# Side-chain edits in a minibinder for a Sphingomonadales DUF192 protein

The target was a DUF192 domain-containing protein from Sphingomonadales.

Target sequence: MKSILGPVLLSLMATGLAAGGCTPSAEQPKAAASETTATRHPVSGLAIVPVTLTIDGKTHEIAAEYAGTPQERARGLMFRTELGADEGMIFDFSTTDSQPSRQGFWMKNTVIPLDIIFVKVDGTIDTIGANAEPYSLESVRSTGPVMYVLELAGGRAAELGLEAGDKVTFTAPAG

Starting minibinder: MFSDSDNELVFSYKNKDGEEIWVLAYKEKGSDKYRIYDFLKDEELDETAESKEEILAKLKAIFGL

Predicted starting complex, target first:
């Protein structure tokens, strides 16, 4: 039983478009753009956020997976076999910690070398644990209280000339 | 990766059979209790704890240490 009552719906398509005005469509692209621009890392499922490094007044952007929960932070980059030169992971402790603290990071189950960059609450680098050894259970530690940690591929901080005192800034994803 | 602050503690131990015990004890923002997450099972345990000593006691009981 197929109804041909569908022709009554044709009046819906004539509105606005037949007026000949240069009206923007009711489907302004913002809705489609927001649905197509969601960025999640294909391996971890974590949101990817831009992290800006400011080195001697010049900026460099890292596409970083955002680790905001205790479980995400503790898992980190374990078992990851690849990390691109402009990729990383940003660990955000402000989601659970009201005050910055000393942090220690290890390389348990971490198969690639990493630069571990400890970042104070004001966004300045406290210290850099360069080229942390894969699989090492020794803690790489900040020297003072920090609120964030940025991990890059091992050696990348040296390539960029990144040092203690340089700036690391980002905006946590909505959620 | 693991922070060694009082808010997030990782315990990694091998039992007498050589099986790994790998857990995270963590506090949620605004809470003074630890929750316990088992990495190998990918699940939260029902147990909570109020101190590092209590975490260790509960891990011993749960995992037969």
């Amino acid at each position: 039983m197929k109804s041909i009552l569908g022709p009554v719906l044709l009046s819906l398509m004539a509105t606005g478009l037949a007026a000949g005005g240069c009206t923007p469509s009711a489907e302004q692209p913002k809705a489609a753009a927001s649905e197509t621009t969601a960025t999640r890392h294909p391996v971890s499922g974590l949101a990817i956020v831009p992290v800006t490094l400011t080195i001697d007044g010049k900026t460099h952007e890292i596409a970083a997976e955002y680790a905001g929960t205790p479980q995400e932070r503790a898992r980190g980059l374990m078992f990851r076999t690849e990390l691109g030169a402009d990729e990383g992971m940003i660990f955000d402790f402000s989601t659970t910690d009201s005050q910055p603290s000393r942090q220690g990071f290890w390389m348990k189950n971490t198969v690639i070398p990493l630069d571990i960059i400890f970042v104070k609450v004001d966004g300045t680098i406290d210290t850099i644990g360069a080229n942390a050894e894969p699989y090492s259970l020794e803690s790489v530690r900040s020297t003072g209280p920090v609120m964030y940690v940025l991990e890059l591929a091992g050696g990348r901080a040296a390539e960029l000339g990144l040092e203690a005192g340089d700036k690391v800034t980002f905006t946590a994803p909505a959620g | 990766m693991f922070s060694d602050s009082d808010n997030e503690l990782v315990f990694s131990y091998k039992n007498k059979d050589g099986e790994e015990i790998w857990v995270l004890a963590y506090k949620e923002k605004g809470s003074d209790k630890y929750r316990i997450y088992d990495f190998l099972k990918d699940e939260e345990l029902d147990e909570t704890a109020e101190s590092k000593e209590e975490i260790l006691a509960k891990l011993k009981a749960i995992f037969g240490l």

All structures and effects on binding described here came from computer prediction, not from experiment.

## 1. Binder positions 1, 5 and 29

The mutant Met1→Ile/Ser5→Asp/Lys29→Arg was disfavored by the calculation relative to the starting design, which remained the running best. Met1 had rested against target Phe105, Lys29 had hydrogen-bonded to the backbone of target Ser94, and Ser5 had only grazed the surface. The mutant could not be placed reliably, so its contacts were unknown.

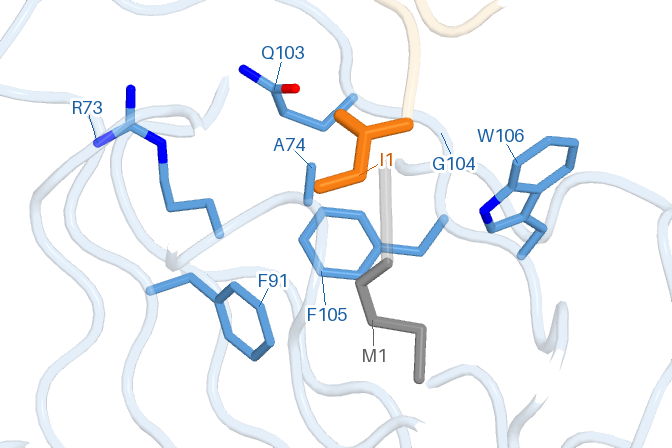
Met1→Ile overlaid on the earlier pose near target Ala74, Phe105 and Trp106, with the old side chain gray, the new one orange and target residues blue. Throughout, dashed lines are the polar contacts of just the one model drawn; the text counts only contacts that most of the models share.

## 2. Binder positions 2, 4 and 29

Predicted binding was weaker for Phe2→Ile/Asp4→Leu/Lys29→His. In the first strand, Phe2 had lain against target Trp106 and Asp4 had formed a salt bridge with target Arg141. Leucine cannot pair with a charge, a possible cost, although no dependable complex emerged to show it.

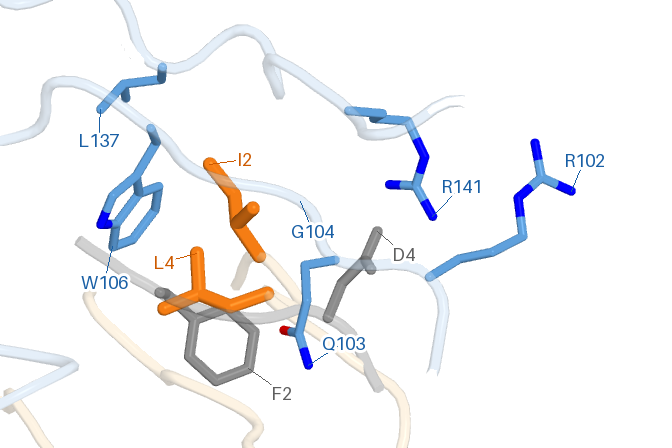
Asp4→Leu and Phe2→Ile near target Gly104, Trp106 and Arg141.

## 3. Binder positions 2, 20 and 44

The calculation disfavored Phe2→Tyr/Glu20→Gln/Glu44→Ala. The edits neutralized Glu20, the salt-bridge partner of target Lys108, and removed the group through which Glu44 hydrogen-bonded to target Gln71. Either loss might have mattered, as might the added hydroxyl at position 2, but the pose was uncertain.

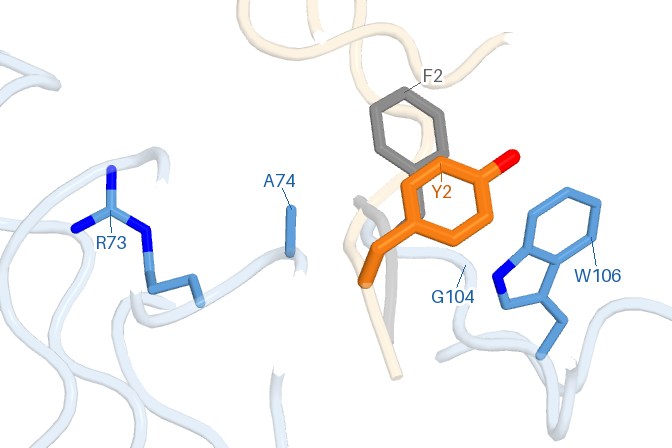
Phe2→Tyr near target Arg73, Ala74 and Trp106.

## 4. Binder positions 4, 8 and 44

Asp4→Phe/Glu8→Phe/Glu44→Asp gave much weaker predicted binding. Asp4 and Glu8 had paired with target Arg141 and Arg73, respectively. Replacing both with bulky, uncharged rings plausibly suited these basic sites poorly, while Asp44 had less reach toward target Gln71. No trustworthy placement was found.

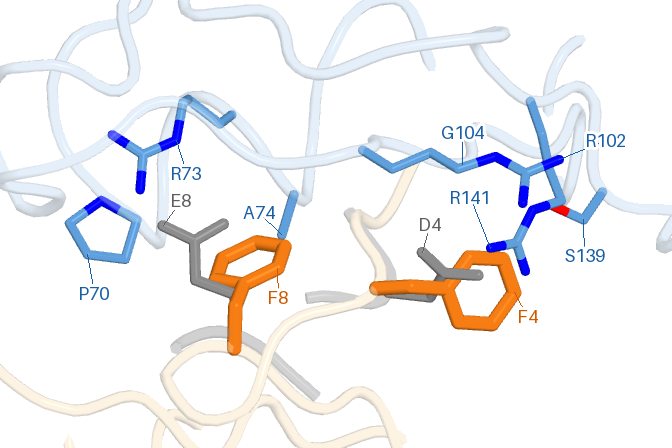
Asp4→Phe and Glu8→Phe near target Pro70, Arg73 and Arg141.

## 5. Binder positions 4, 7 and 8

With Asp4→Glu/Asn7→Met/Glu8→Ser, predicted binding was essentially unchanged, and the starting design was kept. Glu4 preserved the salt bridge to target Arg141. Met7 still touched target Asp97 but lost the hydrogen bond, and Ser8 merely brushed target Pro70 and Arg73. The Arg73 salt bridge therefore seemed dispensable, at least in this combination.

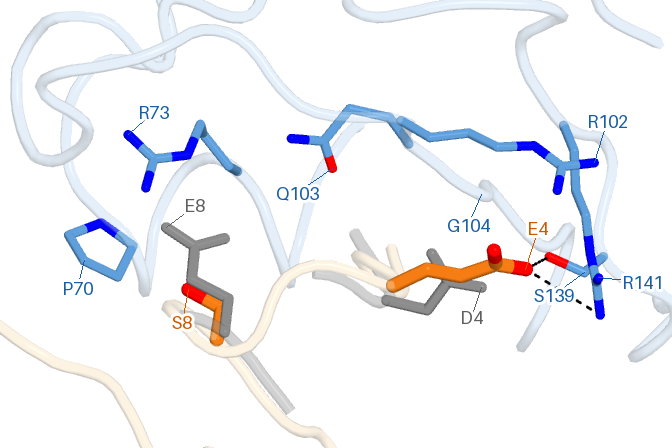
Asp4→Glu and Glu8→Ser near target Pro70, Arg73 and Arg141.

## 6. Binder positions 8, 24 and 26

Glu8→Ile/Leu24→Tyr/Tyr26→Phe was strongly disfavored by the calculation. All three original residues had met target Pro70, and Leu24 had also fitted against Gln71 and Ala74 of the same target helix. Tyrosine may have crowded that spot, and Phe26 lacked the hydroxyl for bonding to Gln71, but the model was too uncertain to confirm either idea.

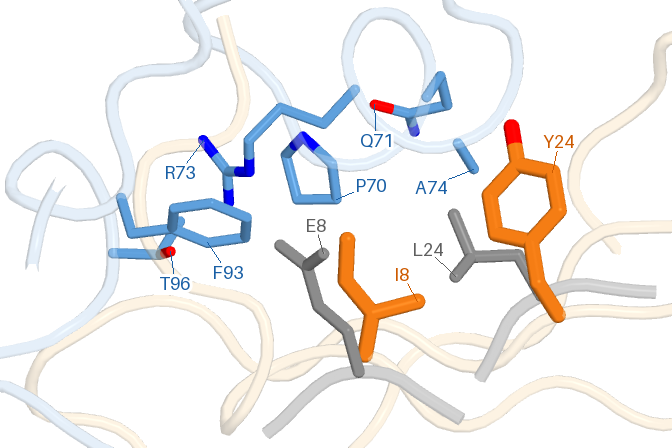
Glu8→Ile and Leu24→Tyr overlaid on the earlier pose near target Pro70, Gln71, Arg73 and Ala74.

## 7. Binder positions 1, 8 and 10

For Met1→Val/Glu8→Tyr/Val10→Ile, predicted binding was weaker and the pose unresolved. Met1 and Val10 had covered target Phe105 and Trp106, respectively. Both replacements stayed hydrophobic but changed shape, which can spoil a fit against aromatic rings. Tyr8 also gave up the charge facing target Arg73.

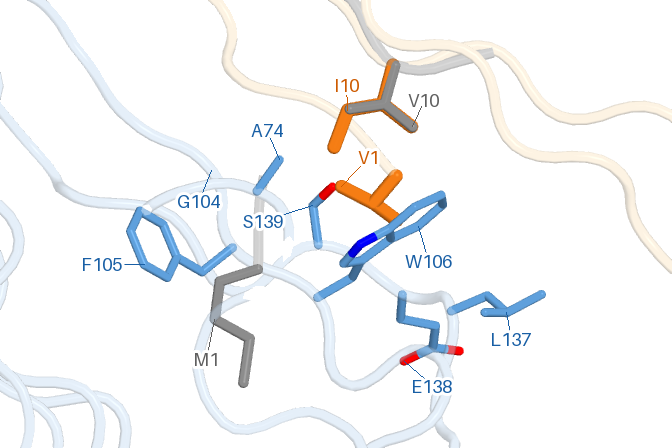
Met1→Val and Val10→Ile overlaid on the earlier pose near target Ala74, Phe105 and Trp106.

## 8. Binder positions 3, 8 and 26

The calculation heavily disfavored Ser3→Ala/Glu8→Ser/Tyr26→Leu and gave no reliable complex. Ser3 and Tyr26 had hydrogen-bonded to target Gln103 and Gln71, respectively, and both replacements were nonpolar. Because Ser8 had been tolerated in mutant 5, suspicion fell mainly on these two edits.

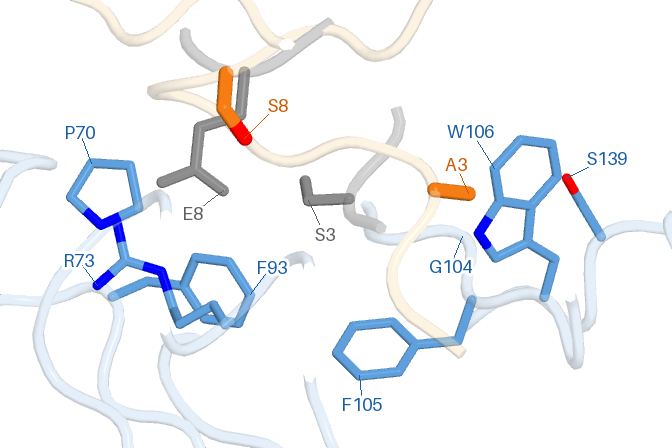
Ser3→Ala and Glu8→Ser overlaid on the earlier pose near target Arg73, Gly104 and Trp106.

## 9. Binder positions 3, 20 and 26

Predicted binding was far weaker with Ser3→Asp/Glu20→Met/Tyr26→Met. Asp3 introduced a short acid where the binder backbone paired with target Gly104, Met20 could not form the salt bridge to target Lys108, and Met26 removed the ring beside target Pro70. Without a credible pose, these effects could not be separated.

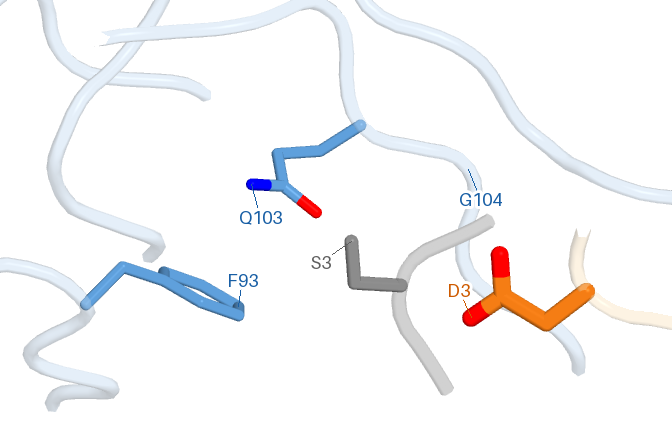
Ser3→Asp overlaid on the earlier pose near target Phe93, Gln103 and Gly104.

## 10. Binder positions 8, 20 and 44

Glu8→Gln/Glu20→Ile/Glu44→Lys was disfavored by the calculation. It removed three acids that had engaged target Arg73, Lys108 and Gln71, in that order, and added a positive charge. Poorer charge complementarity with this arginine- and lysine-bearing face was a reasonable inference, though the binder's placement was doubtful.

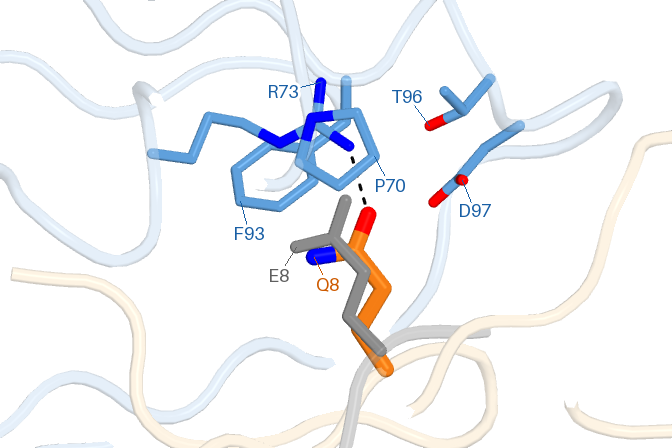
Glu8→Gln near target Pro70, Arg73 and Asp97.

## 11. Binder positions 2, 3 and 44

Predicted binding was far stronger with Phe2→Ala/Ser3→Glu/Glu44→Tyr, which became the running best. Whereas Phe2 had touched target Trp106, Ala2 nestled against target Arg73, Phe93 and Phe105 and made a backbone hydrogen bond with Arg73. Glu3 kept the backbone pairing with target Gly104, lay along Phe105 and Trp106, and hydrogen-bonded to target Ser139 instead of Gln103. Tyr44 retained the bond to target Gln71.

Binder Met1 also shifted, leaving target Phe105 and lying against Ala74, Arg75 and Met78. The first strand appeared to have reseated more snugly, although no single edit could be credited.

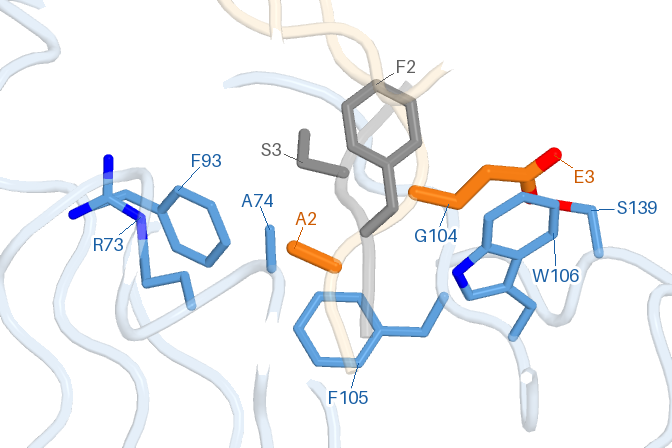
Phe2→Ala and Ser3→Glu near target Arg73, Phe93, Phe105, Trp106 and Ser139.

## 12. Binder positions 2, 4 and 5

Against the new running best, Ala2→Phe/Asp4→Asn/Ser5→Arg was strongly disfavored by the calculation. Phe2 occupied the same site as alanine but lost the backbone bond to target Arg73. Asn4 lost both the Arg141 salt bridge and a backbone bond to target Gly104. Arg5 paired with target Asp97 but also approached the like-charged Arg73. Loosened strand pairing and repulsion probably outweighed the new salt bridge.

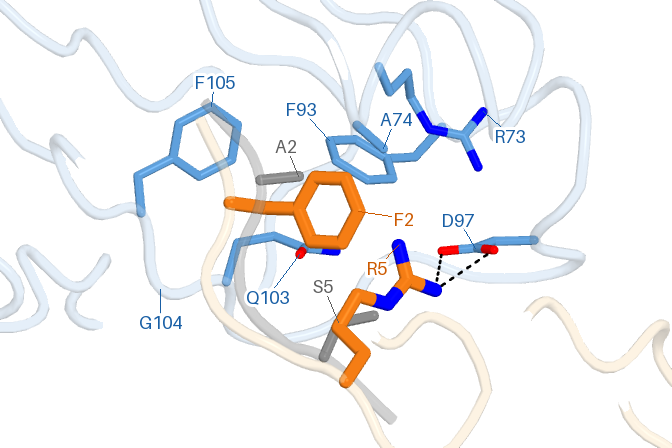
Ala2→Phe and Ser5→Arg near target Arg73, Phe93, Asp97 and Phe105.

## 13. Binder positions 17, 34 and 59

The calculation favored Asp17→Asn/Tyr34→Phe/Leu59→Ile, and all three edits were carried forward. These positions, in a loop, the fourth strand and the helix, made no persistent target contact before or after. At the interface, binder Glu8 simply lost touch with target Pro70, so the contacts did not explain the gain.

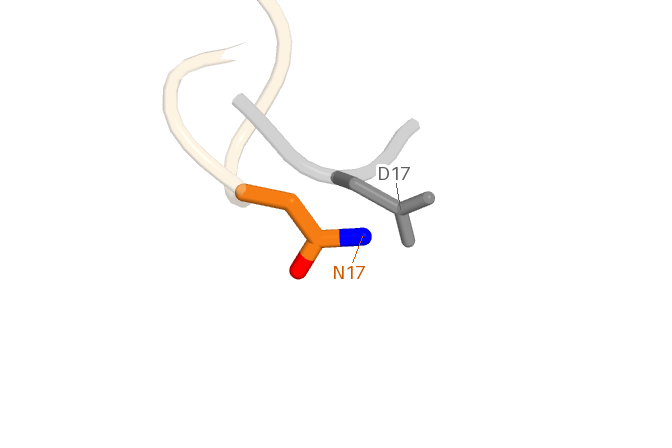
Asp17→Asn, with no target residue near enough to be drawn.

## 14. Binder positions 3, 4 and 39

Glu3→Tyr/Asp4→Glu/Phe39→Ala had much weaker predicted binding and no well-defined pose. Glu3 had bonded to target Ser139, while Phe39, in a loop, had covered Gln71, Ala74 and Arg75 of the target helix, a surface too broad for alanine. Since Glu4 had been accepted in mutant 5, the other two edits seemed likelier causes.

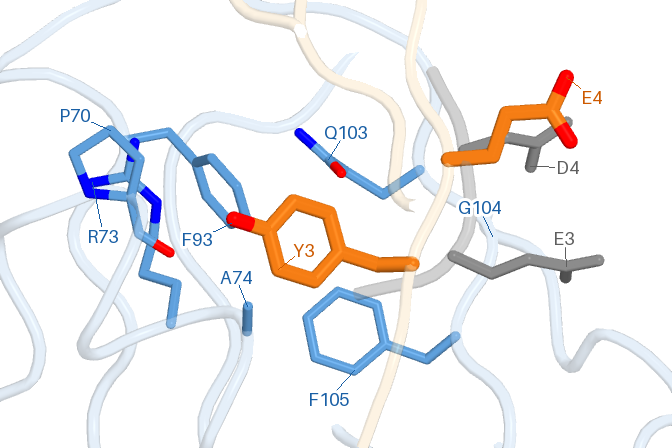
Glu3→Tyr and Asp4→Glu near target Arg73, Gln103, Gly104 and Phe105.

## 15. Binder positions 14, 22 and 36

Lys14→Thr/Trp22→Met/Ile36→Met was favored by the calculation and became the running best. Only position 22, in the third strand, consistently touched the target: tryptophan had leaned on Arg75 and Met78, whereas methionine lay against Lys108. Binder Phe39 now reached target Met78, Leu24 reached Ala74, and Glu8 regained Pro70 while moving away from the like-charged Asp97. Binder Asn7 lost its hydrogen bond to Asp97. The slimmer methionine may have let its neighbors settle, but its contribution was not isolated.

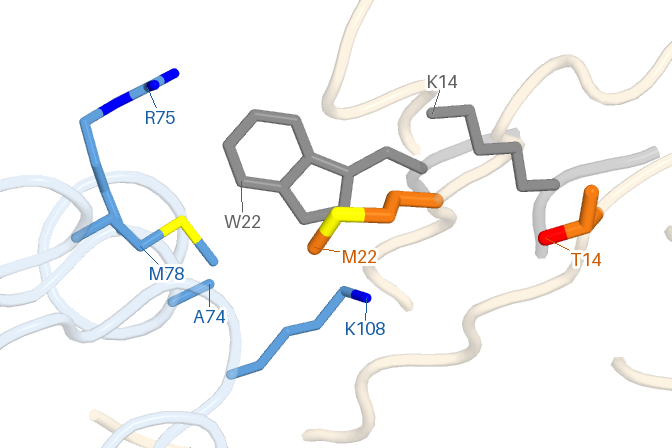
Trp22→Met and Lys14→Thr, with target Ala74, Arg75, Met78 and Lys108.

## 16. Binder positions 2, 3 and 44

Restoring the starting residues through Ala2→Phe/Glu3→Ser/Tyr44→Glu made predicted binding weaker. Yet Phe2 kept alanine's contacts, Ser3 still bonded to target Gly104 and Ser139, and Glu44 still bonded to target Gln71. Binder Glu8 moved back toward target Asp97, a possible source of repulsion, but the contacts otherwise explained little.

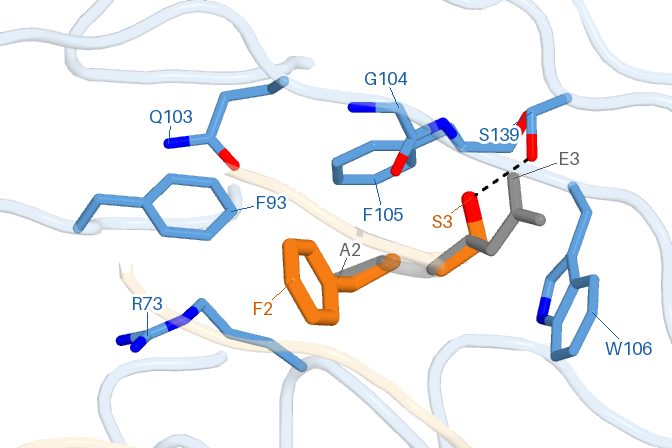
Ala2→Phe and Glu3→Ser near target Arg73, Phe93, Phe105, Trp106 and Ser139.

## 17. Binder positions 2, 8 and 29

The calculation disfavored Ala2→Gln/Glu8→Asp/Lys29→Ser. Gln2 preserved alanine's contacts and added a hydrogen bond to target Gln103. Asp8 held target Arg73 but left Pro70 and sat near the acidic Asp97, while Ser29 no longer reached the backbone of target Ser94. Binder Met1 also lost contact with target Phe91. Together these losses may have outweighed the added hydrogen bonds.

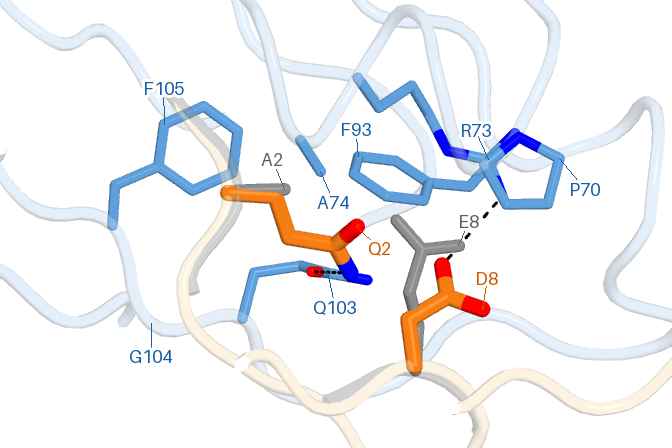
Ala2→Gln and Glu8→Asp near target Pro70, Arg73, Phe93 and Gln103.

## 18. Binder positions 3, 24 and 27

Predicted binding was far weaker for Glu3→Ile/Leu24→Trp/Lys27→Tyr, whose position on the target remained unclear. The isoleucine side chain could not hydrogen-bond to target Ser139, and tryptophan, like tyrosine earlier, may have been too large for the site beside target Pro70, Gln71 and Ala74. Lys27 had only skimmed target Thr96.

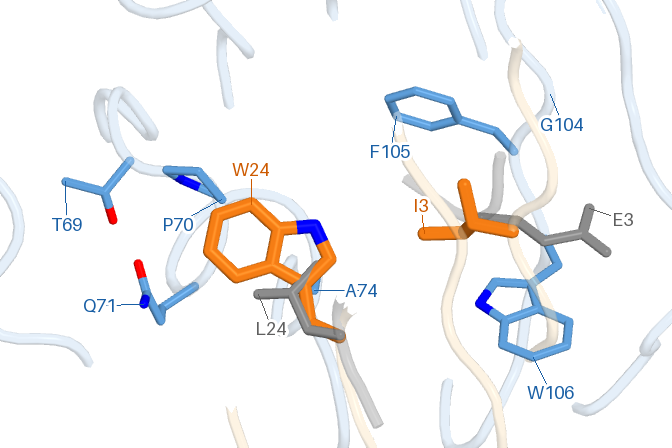
Glu3→Ile and Leu24→Trp overlaid on the earlier pose near target Pro70, Gln71, Ala74 and Trp106.

## 19. Binder positions 2, 3 and 29

Ala2→Pro/Glu3→Ser/Lys29→Gln was disfavored by the calculation. Pro2 sat among target Phe91, Phe93 and Phe105 but lost the backbone bond to target Arg73, consistent with proline's lack of an amide hydrogen. Ser3 kept the bond to target Ser139 but left Phe105, and binder Met1 left Phe91. Gln29 reproduced lysine's contacts, suggesting that the cost arose in the first strand.

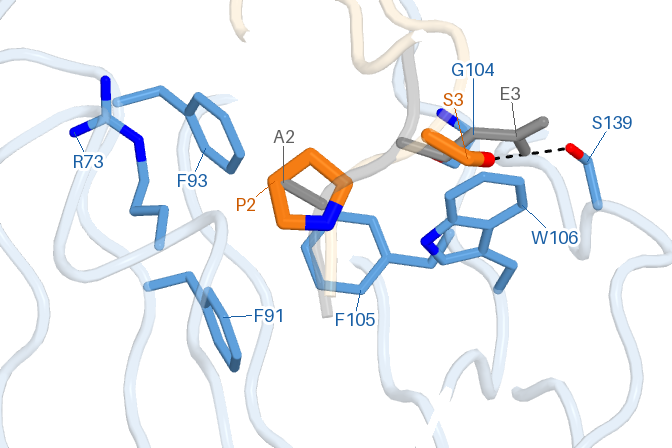
Ala2→Pro and Glu3→Ser near target Arg73, Phe91, Phe93, Phe105 and Ser139.

## What the predictions favor at this target

Mutant 15, carrying the edits of mutants 11 and 13 as well as its own, was the best design overall. Its interface was modelled with confidence, and its predicted binding was far stronger than that of the starting design.

Final sequence: MAEDSDNELVFSYTNKNGEEIMVLAYKEKGSDKFRMYDFLKDEYLDETAESKEEILAKIKAIFGL

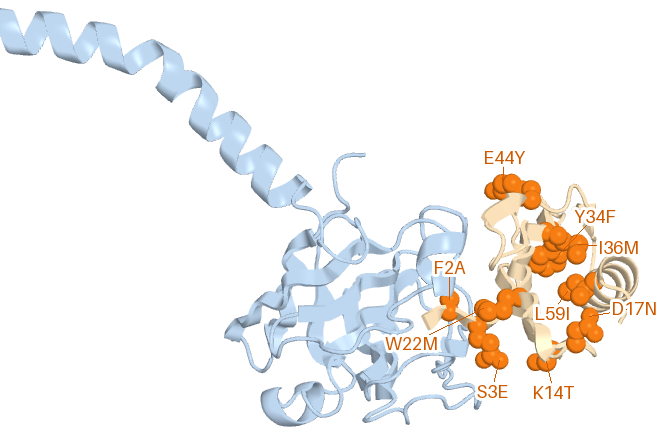
The final complex, with the target pale blue, the binder pale orange and side chains that differ from the start shown as orange spheres.

The predictions favored a first strand anchored by backbone hydrogen bonds to target Arg73, Gly104 and Trp106. Its preferred side chains were a flexible, hydrophobic Met1 reaching target Met78 and Phe91, a small Ala2 against Phe93 and Phe105, a long, polar Glu3 bonding to Ser139, and an acid at position 4 facing Arg141.

Along the target helix, the favored arrangement was a medium-sized Leu24 with aromatic residues at binder positions 26, 37, 39 and 44. Binder Val10 covered target Trp106, Ser12, Glu20 and Met22 surrounded target Lys108, and Lys29 reached the backbone of target Ser94. Binder positions 7 and 8 appeared more forgiving.

The calculations argued against proline at binder position 2, nonpolar residues at 3, bulky rings at 24, alanine at 39, loss of the acid at 4 or 20, and like charges near target Arg73 or Asp97. Because every mutant combined three edits, each of these preferences remained an inference.